# Antibody Fv variants against a Tindallia anti-sigma factor antagonist

The target, an anti-sigma factor antagonist from Tindallia: MNYEIQNGVLTFKFQYNPTASNINEFLKYMYQIIDTKEIYDEVVMDFSEVQYVDSTGITFLIGIYRYLSKMKKSFRIINARKEIVDLFEIVNMTNLFQVNY

The starting Fv, numbered sequentially along each chain: VH: EVQLVESGGGLVQPGGSLRLSCAASGFTISDYEMHWVRQAPGKGLEWVASISTLFRLDYYADSVKGRFTISADTSKNTAYLQMNSLRAEDTAVYYCARTAGVFSLDLYLDYWGQGTLVTVSS VL: DIQMTQSPSSLSASVGDRVTITCRASQSISNYLAWYQQKPGKAPKLLIYSASTLQSGVPSRFSGSRSGTDFTLTISSLQPEDFATYYCQQGYILNLGILTFGQGTKVEIK

A model of the two together, with the target as the first chain:
């Protein structure tokens, strides 16, 4: 997973699928960067290399959203495959934050 | 075997403070959301507070915001409720409970402790 | 905030009766509703979660159902051990982790 901060946007690019096998490493890495002293108002997750999300991955994304919402930061997902966007619509995540193709 | 044991209840004067403990066994509290639910004598159940240590989340009922603080010590597998500026209406049995898991969309409480009584009286 | 309106507040019934208790959510909670049974001096016991799923060890005479924001607990044939107070609870994670209980329904011997 890589990150950058540009123009008040913190972007994470996922190089692996967010699944039960890697969620703890993702949480550790992301929370270190989210707590940075650099100024940003929005977190974006780039799903261009993500092919699959399991139920643990879904609840991980919801957990990050809940934390960012408490911190008054916006959250969205970009470059998601159709199958992933459809899954997120079924579980009502798209009611909370924007998920783009 | 899953067990939750509350302690720290007692008699306290209005304006006083009390700290409740919920010692957990048979599971690791960081894998779950931990909750406090109270019941005043002859009344219904009222949700009080919750914590997820994994996601760094804590929530409070409006009736206790600013007065109560939920916390956890994962090394002791124990959740806490610090209660300050206590009022007569805080008199209740306080239950500790857990959800089915921190990776769940459905926040139902599958295990409960037996409760600890807090009485706020002059 | 989501409010849970539970009815009736109490009812009287005989052994063998069919008992129905309802909860209405003030907004959509999907199927994330639980039912609890509580006997005097005891902690609540989970009966049903996800609106209709029985917890392990709960007798099959208990059932739950959903229609939109209306939820129903049914006891098909009331037994002596079923005289208790019943609570519904919403637990929709997207409601910011806040739980809301209904006010309870006391089921008494007629």

All structures and binding effects here are computed rather than measured.

## VH Phe55→Asp / VL Ile93→Phe

VH Phe55 in CDR-H2 rests against target Leu27, Phe60 and Gly63, while VL Ile93 in CDR-L3 meets target Ile62 and Arg66. This variant is flagged as probably looser than its parent, the starting design, in the prediction. VL Phe93 adds target Thr59, but VH Asp55 keeps only target Gly63. A carboxylate likely suits this hydrophobic patch poorly, though neither change is isolated.

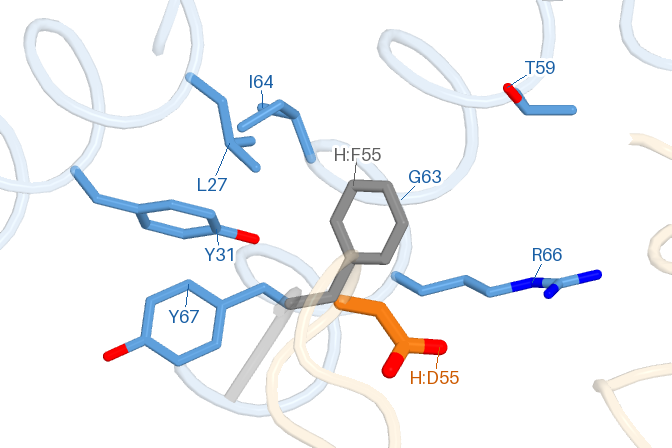
VH Phe55→Asp, with the old side chain gray, the new one orange, and target residues including Leu27, Tyr31 and Gly63 blue. Dashes in these pictures mark polar contacts in a single prediction; the text follows the consensus of the predictions, so the two can differ.

## VH Arg56→Lys

VH Arg56 in CDR-H2 lies against target Tyr31 and Tyr67 and forms a salt bridge with Asp35. In silico, affinity improves over the parent. Lysine keeps these contacts, and VL Tyr92 gains a hydrogen bond to target Asn92. The local contacts do not explain the advantage. This variant becomes the parent.

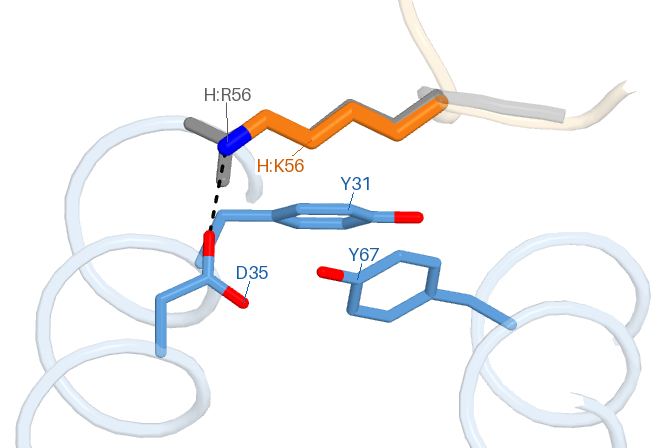
VH Arg56→Lys with target Tyr31, Asp35 and Tyr67.

## VH Lys56→Tyr / VH Tyr59→Trp / VL Leu96→Glu

VH Lys56 pairs with target Asp35. VH Tyr59 in CDR-H2 hydrogen-bonds to target Arg66, which VL Leu96 in CDR-L3 grazes. With these changes, affinity is expected to decrease. The Asp35 pairing and the hydrogen bond disappear, as does a salt bridge from VH Glu33 to target Arg66. The new rings still pack, but apparently cannot replace those polar interactions.

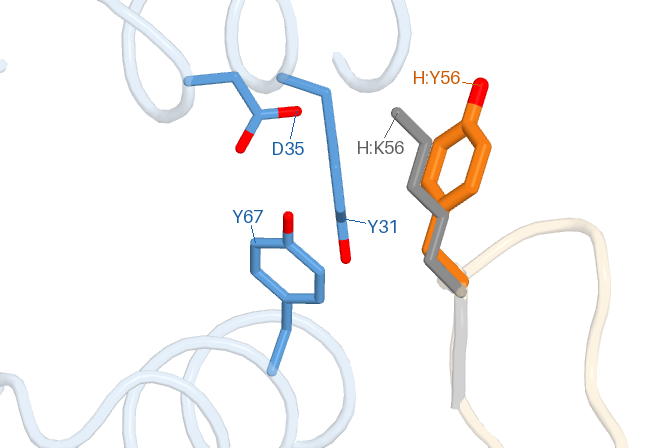
VH Lys56→Tyr with target Tyr31, Asp35 and Tyr67.

## VH Lys56→Phe / VH Leu57→Glu / VL Leu94→Val

Beside the VH Lys56 salt bridge, VH Leu57 contacts target Arg66 and Tyr67. VL Leu94 in CDR-L3 sits against target Ile62, Asn92 and Leu96. Predicted affinity after these changes stands far below the parent's. No reliable complex emerges, so blaming lost charge pairing or hydrophobic packing is conjecture.

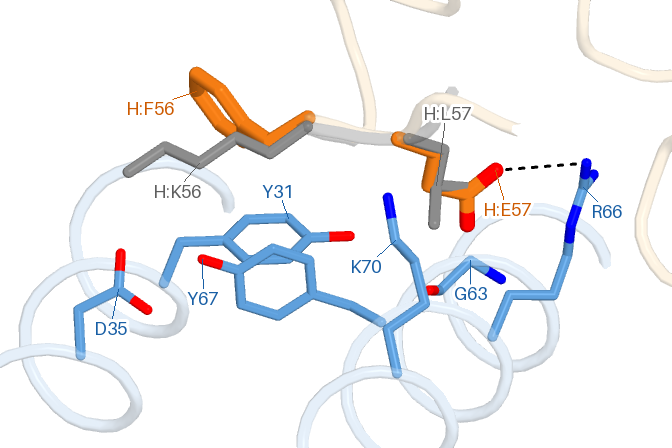
VH Lys56→Phe / VH Leu57→Glu with target Tyr31, Asp35, Arg66 and Tyr67.

## VH Tyr59→Ala / VH Phe103→Pro

VH Tyr59 engages target Arg66, and VH Phe103 in CDR-H3 spans target Ile23, Leu27, Thr56, Thr59 and Phe60. Changed this way, the Fv is predicted to bind less strongly. Alanine makes no lasting contact, and proline reaches only the two threonines. Lost aromatic packing probably contributes, along with a missing backbone hydrogen bond to target Thr59.

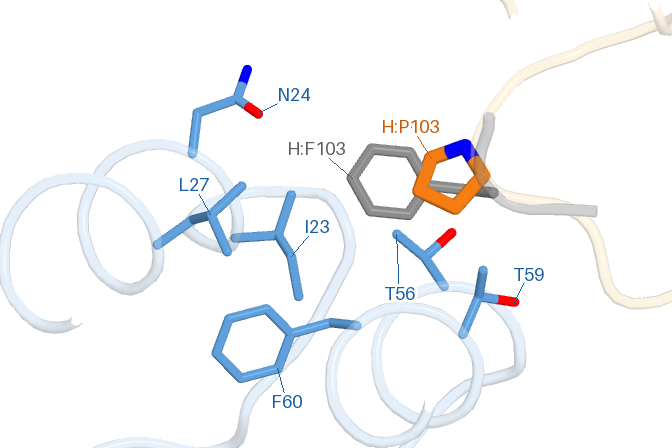
VH Phe103→Pro with target Ile23, Leu27, Thr56, Thr59 and Phe60.

## VH Leu57→Glu / VH Tyr59→Leu

Both original residues touch target Arg66, and VH Leu57 also meets target Tyr67. With this pair, the modelled grip is much worse. Glutamate forms a salt bridge with target Arg66 but leaves Tyr67, while VH Glu33 loses its own bridge and VH Leu59 has no stable contact. One charge pair seems merely to replace another, at the cost of packing.

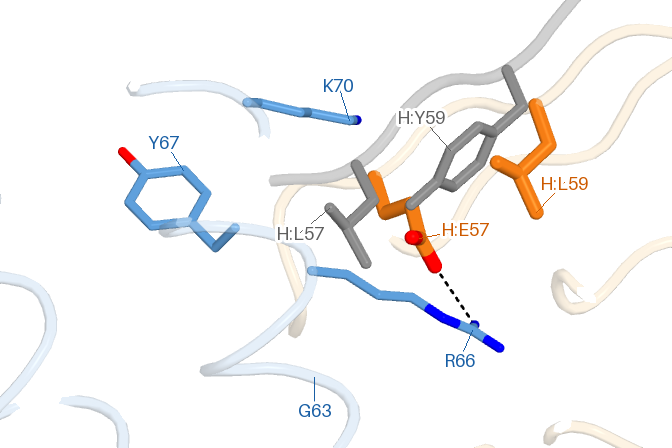
VH Leu57→Glu / VH Tyr59→Leu with target Arg66, Tyr67 and Lys70.

## VH Glu33→Thr / VH Phe55→Met / VH Phe103→Thr

VH Glu33 in CDR-H1 pairs with target Arg66, and both phenylalanines cover target Leu27 and Phe60. The prediction flags this variant as probably far looser than the parent. Methionine preserves much of the packing, but the salt bridge goes, and VH Thr103 touches only target Thr56 and Thr59. Either loss could matter.

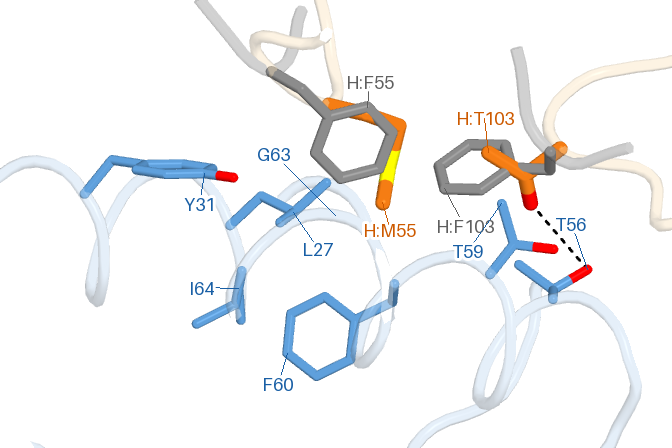
VH Phe55→Met / VH Phe103→Thr with target Leu27, Thr56, Thr59 and Phe60.

## VH Leu54→Val / VL Ser30→Gly / VL Leu96→Met

VH Leu54 in CDR-H2 leans on target Leu27, VL Ser30 in CDR-L1 has no consistent partner, and VL Leu96 skims target Arg66. Computed affinity improves over the parent. Valine and methionine make only glancing contacts, and glycine no lasting ones, while VH Leu57 gains target Lys70. These contacts offer no clear explanation. All three changes carry forward.

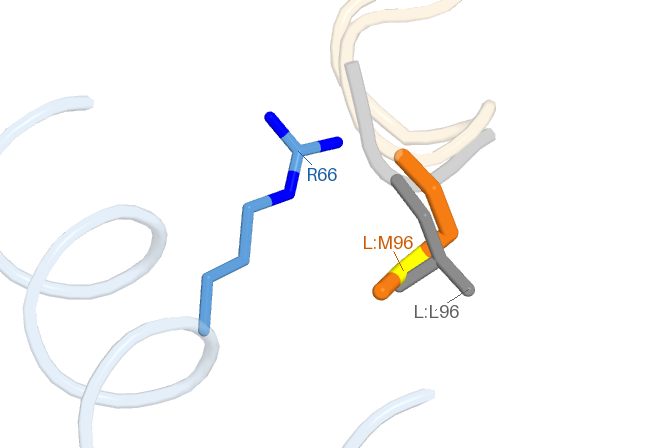
VL Leu96→Met with target Arg66.

## VH Tyr59→Arg

In the new parent, VH Tyr59 lies against target Arg66. With arginine here, affinity is expected to fall sharply. Two positive charges now sit close together, so repulsion is the likely cause.

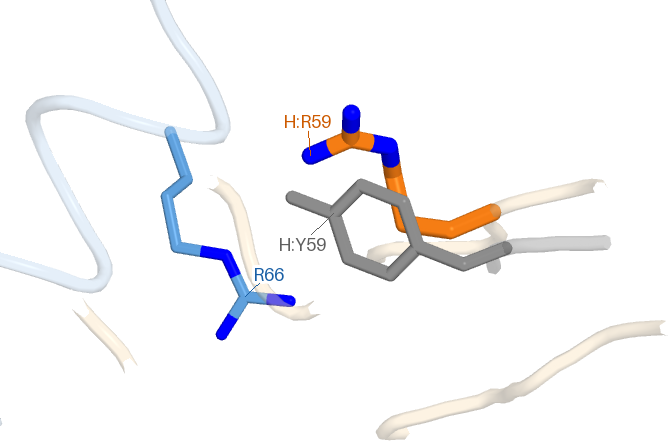
VH Tyr59→Arg with target Arg66.

## VH Leu57→Glu / VH Tyr59→Trp

VH Leu57 contacts target Arg66, Tyr67 and Lys70, sharing the arginine with VH Tyr59. Modelled affinity after these changes stands far below the parent's. The binding geometry is too uncertain to interpret. Every variant containing VH Glu57 fares much worse in prediction, although none isolates it.

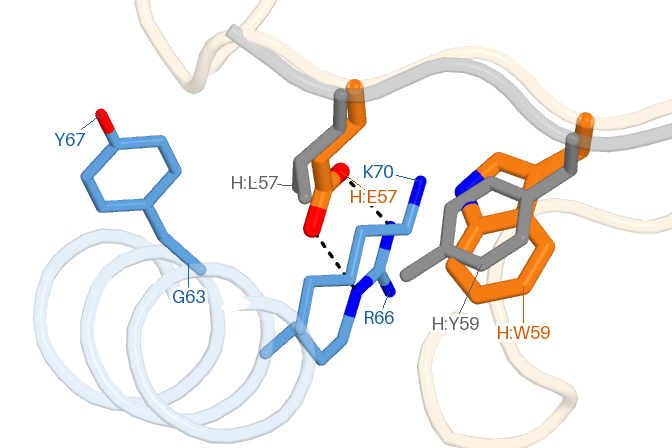
VH Leu57→Glu / VH Tyr59→Trp with target Arg66, Tyr67 and Lys70.

## VH Val54→Thr / VH Leu107→Arg

VH Val54 brushes target Leu27 and Tyr31, and VH Leu107 in CDR-H3 has no persistent contact. So changed, the Fv is predicted to bind more strongly. Both new side chains remain peripheral. Elsewhere, VH Phe55 gains target Thr59, VH Leu105 trades that threonine for target Ser55, and VL Leu94 adds a backbone hydrogen bond to target Arg66, while VH Phe103 leaves target Phe60. The benefit may come from the loops settling differently. Both changes join the parent.

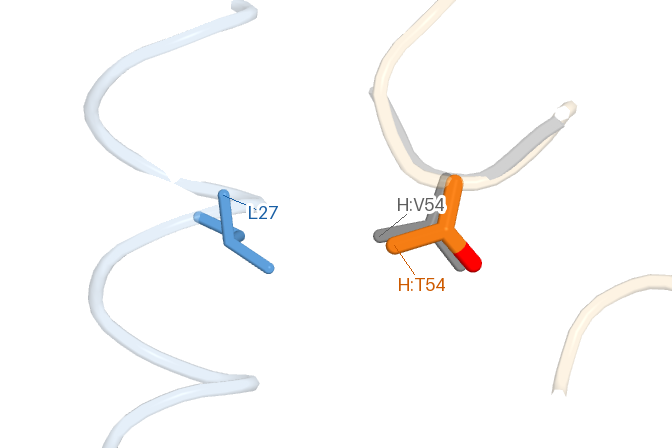
VH Val54→Thr with target Leu27.

## VH Lys56→Pro

VH Lys56 still engages target Tyr31, Asp35 and Tyr67. With proline, the predicted grip is much worse. Only the contact with target Tyr67 survives. Losing the salt bridge and part of the packing probably accounts for this, and proline may also strain the loop.

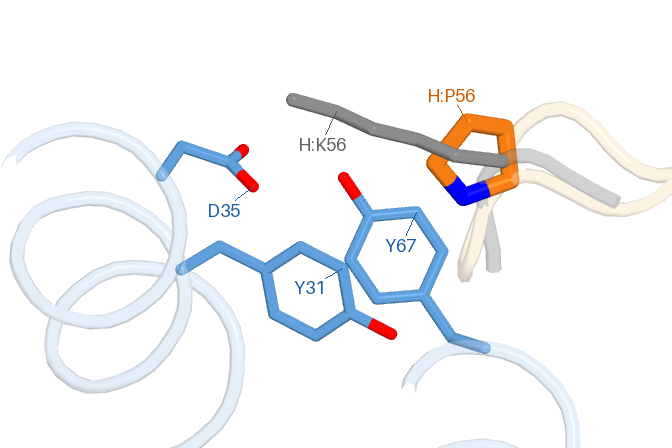
VH Lys56→Pro with target Tyr31, Asp35 and Tyr67.

## VH Phe103→Tyr

VH Phe103 nestles against target Ile23, Leu27, Thr56 and Thr59. The prediction flags this variant as probably indistinguishable from the parent. Tyrosine exchanges target Leu27 for Phe60 and hydrogen-bonds to target Asn24. The ring appears to be what matters, with the new bond perhaps only repaying the hydroxyl's loss of water. The parent keeps phenylalanine.

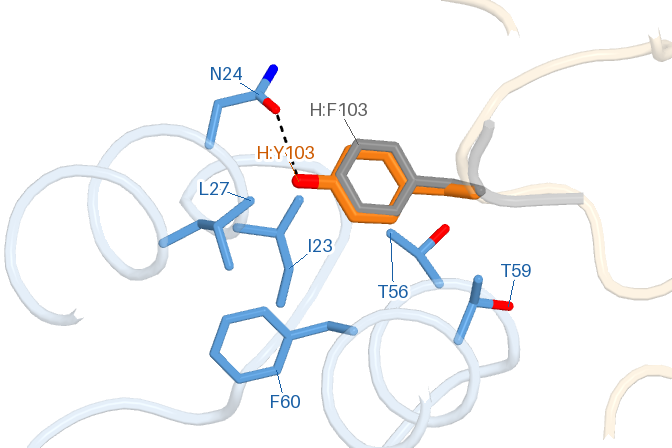
VH Phe103→Tyr with target Ile23, Asn24, Leu27 and Phe60.

## VH Phe55→Asn / VL Leu94→His

VH Phe55 covers target Leu27, Thr59, Phe60 and Gly63, while VL Leu94 meets target Ile62, Asn92, Met93 and Leu96. In silico, affinity declines steeply relative to the parent. The Fv cannot be placed with confidence, plausibly because polar side chains suit neither of these largely hydrophobic patches.

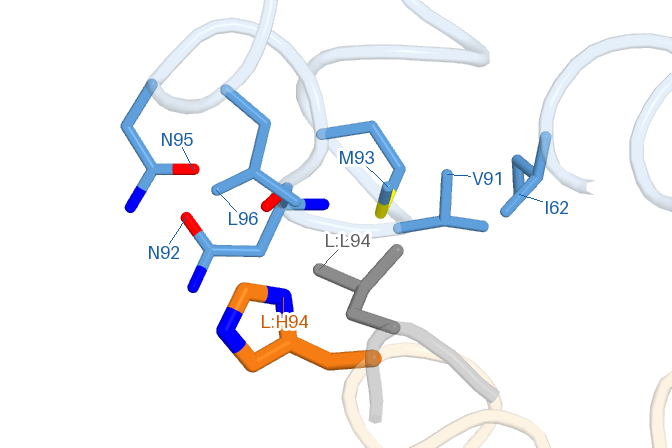
VL Leu94→His with target Ile62, Asn92, Met93 and Leu96.

## VH Leu57→Ile / VH Leu105→Arg / VL Leu94→Phe

VH Leu57 touches target Arg66 and Tyr67, VH Leu105 in CDR-H3 touches target Ser55 and Ile58, and VL Leu94 occupies the patch around target Met93. Given these changes, affinity is expected to drop greatly. Isoleucine keeps its partners and phenylalanine adds target Val91, but arginine only skims the surface. Lost packing at VH 105 is one candidate cause, and VL Tyr92 also loses its hydrogen bond to target Asn92.

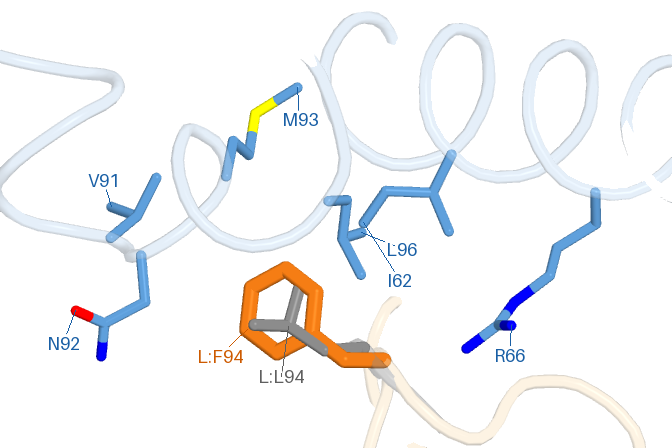
VL Leu94→Phe with target Ile62, Val91, Asn92 and Met93.

## VH Arg107→Tyr / VL Leu94→Phe

VH Arg107 grazes target Thr59, and VL Leu94 supplements its packing with a backbone hydrogen bond to target Arg66. Computed affinity after this pair stands below the parent's. Tyrosine now hydrogen-bonds to target Arg66, while phenylalanine gains target Val91 but loses the backbone bond. Both VL Phe94 variants lack the bond from VL Tyr92 to target Asn92, suggesting that the larger ring disturbs CDR-L3.

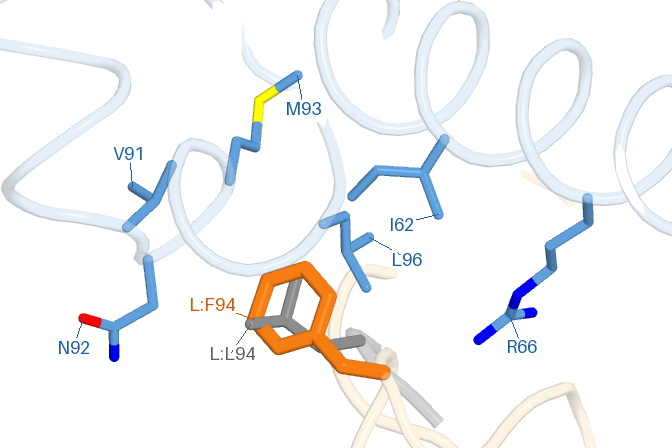
VL Leu94→Phe with target Arg66, Val91, Asn92 and Leu96.

## VH Phe103→Ser / VH Arg107→Gln

VH Phe103 covers the patch around target Ile23 and Thr59, with VH Arg107 at its edge. Altered this way, the Fv is predicted to bind far less strongly. Serine scarcely reaches target Thr59, glutamine holds no contact, and VH Leu105 loses its packing. Removing the ring is the likeliest cause, though it is not tested alone.

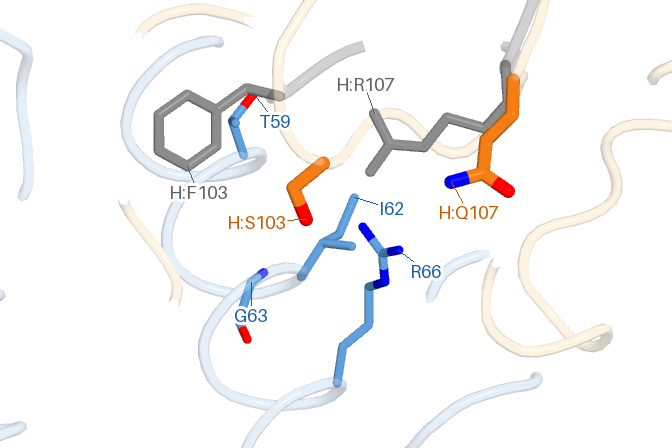
VH Phe103→Ser / VH Arg107→Gln with target Thr59, Ile62 and Arg66, the parent overlaid on the variant's pose.

## Final design

The best design carries VH Leu54→Thr / VH Arg56→Lys / VH Leu107→Arg / VL Ser30→Gly / VL Leu96→Met. It is predicted to bind far better than the start, with a confidently modelled interface in which VL Met96 now rests on target Ile62 and Gly63.

Final sequence: VH: EVQLVESGGGLVQPGGSLRLSCAASGFTISDYEMHWVRQAPGKGLEWVASISTTFKLDYYADSVKGRFTISADTSKNTAYLQMNSLRAEDTAVYYCARTAGVFSLDRYLDYWGQGTLVTVSS VL: DIQMTQSPSSLSASVGDRVTITCRASQSIGNYLAWYQQKPGKAPKLLIYSASTLQSGVPSRFSGSRSGTDFTLTISSLQPEDFATYYCQQGYILNMGILTFGQGTKVEIK

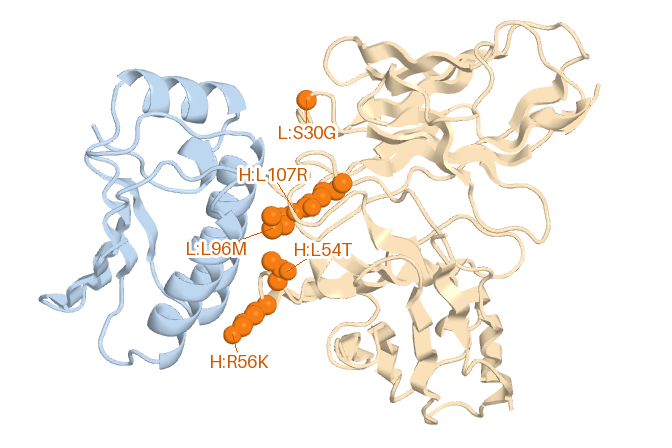
The final complex, with the target pale blue, the Fv pale orange and side chains that differ from the start as orange spheres.

## What this target wants from a binder

The predictions favor hydrophobic coverage of the target's helices: phenylalanine at VH 55, phenylalanine or tyrosine at VH 103, and leucines at VH 57, VH 105 and VL 94. Around that core, they favor VH Lys56 paired with target Asp35, and the best design also pairs VH Asp58 with target Lys70 and VL Tyr92 with target Asn92. Predicted gains come from conservative or peripheral changes.

The clearest things to avoid are arginine at VH 59, beside target Arg66, and proline at VH 56. Combined changes also argue against polar residues at VH 55, glutamate at VH 57, losing the tyrosine at VH 59, small residues at VH 103 and replacing VL Leu94. An added contact often fails to improve predicted binding when existing ones are lost.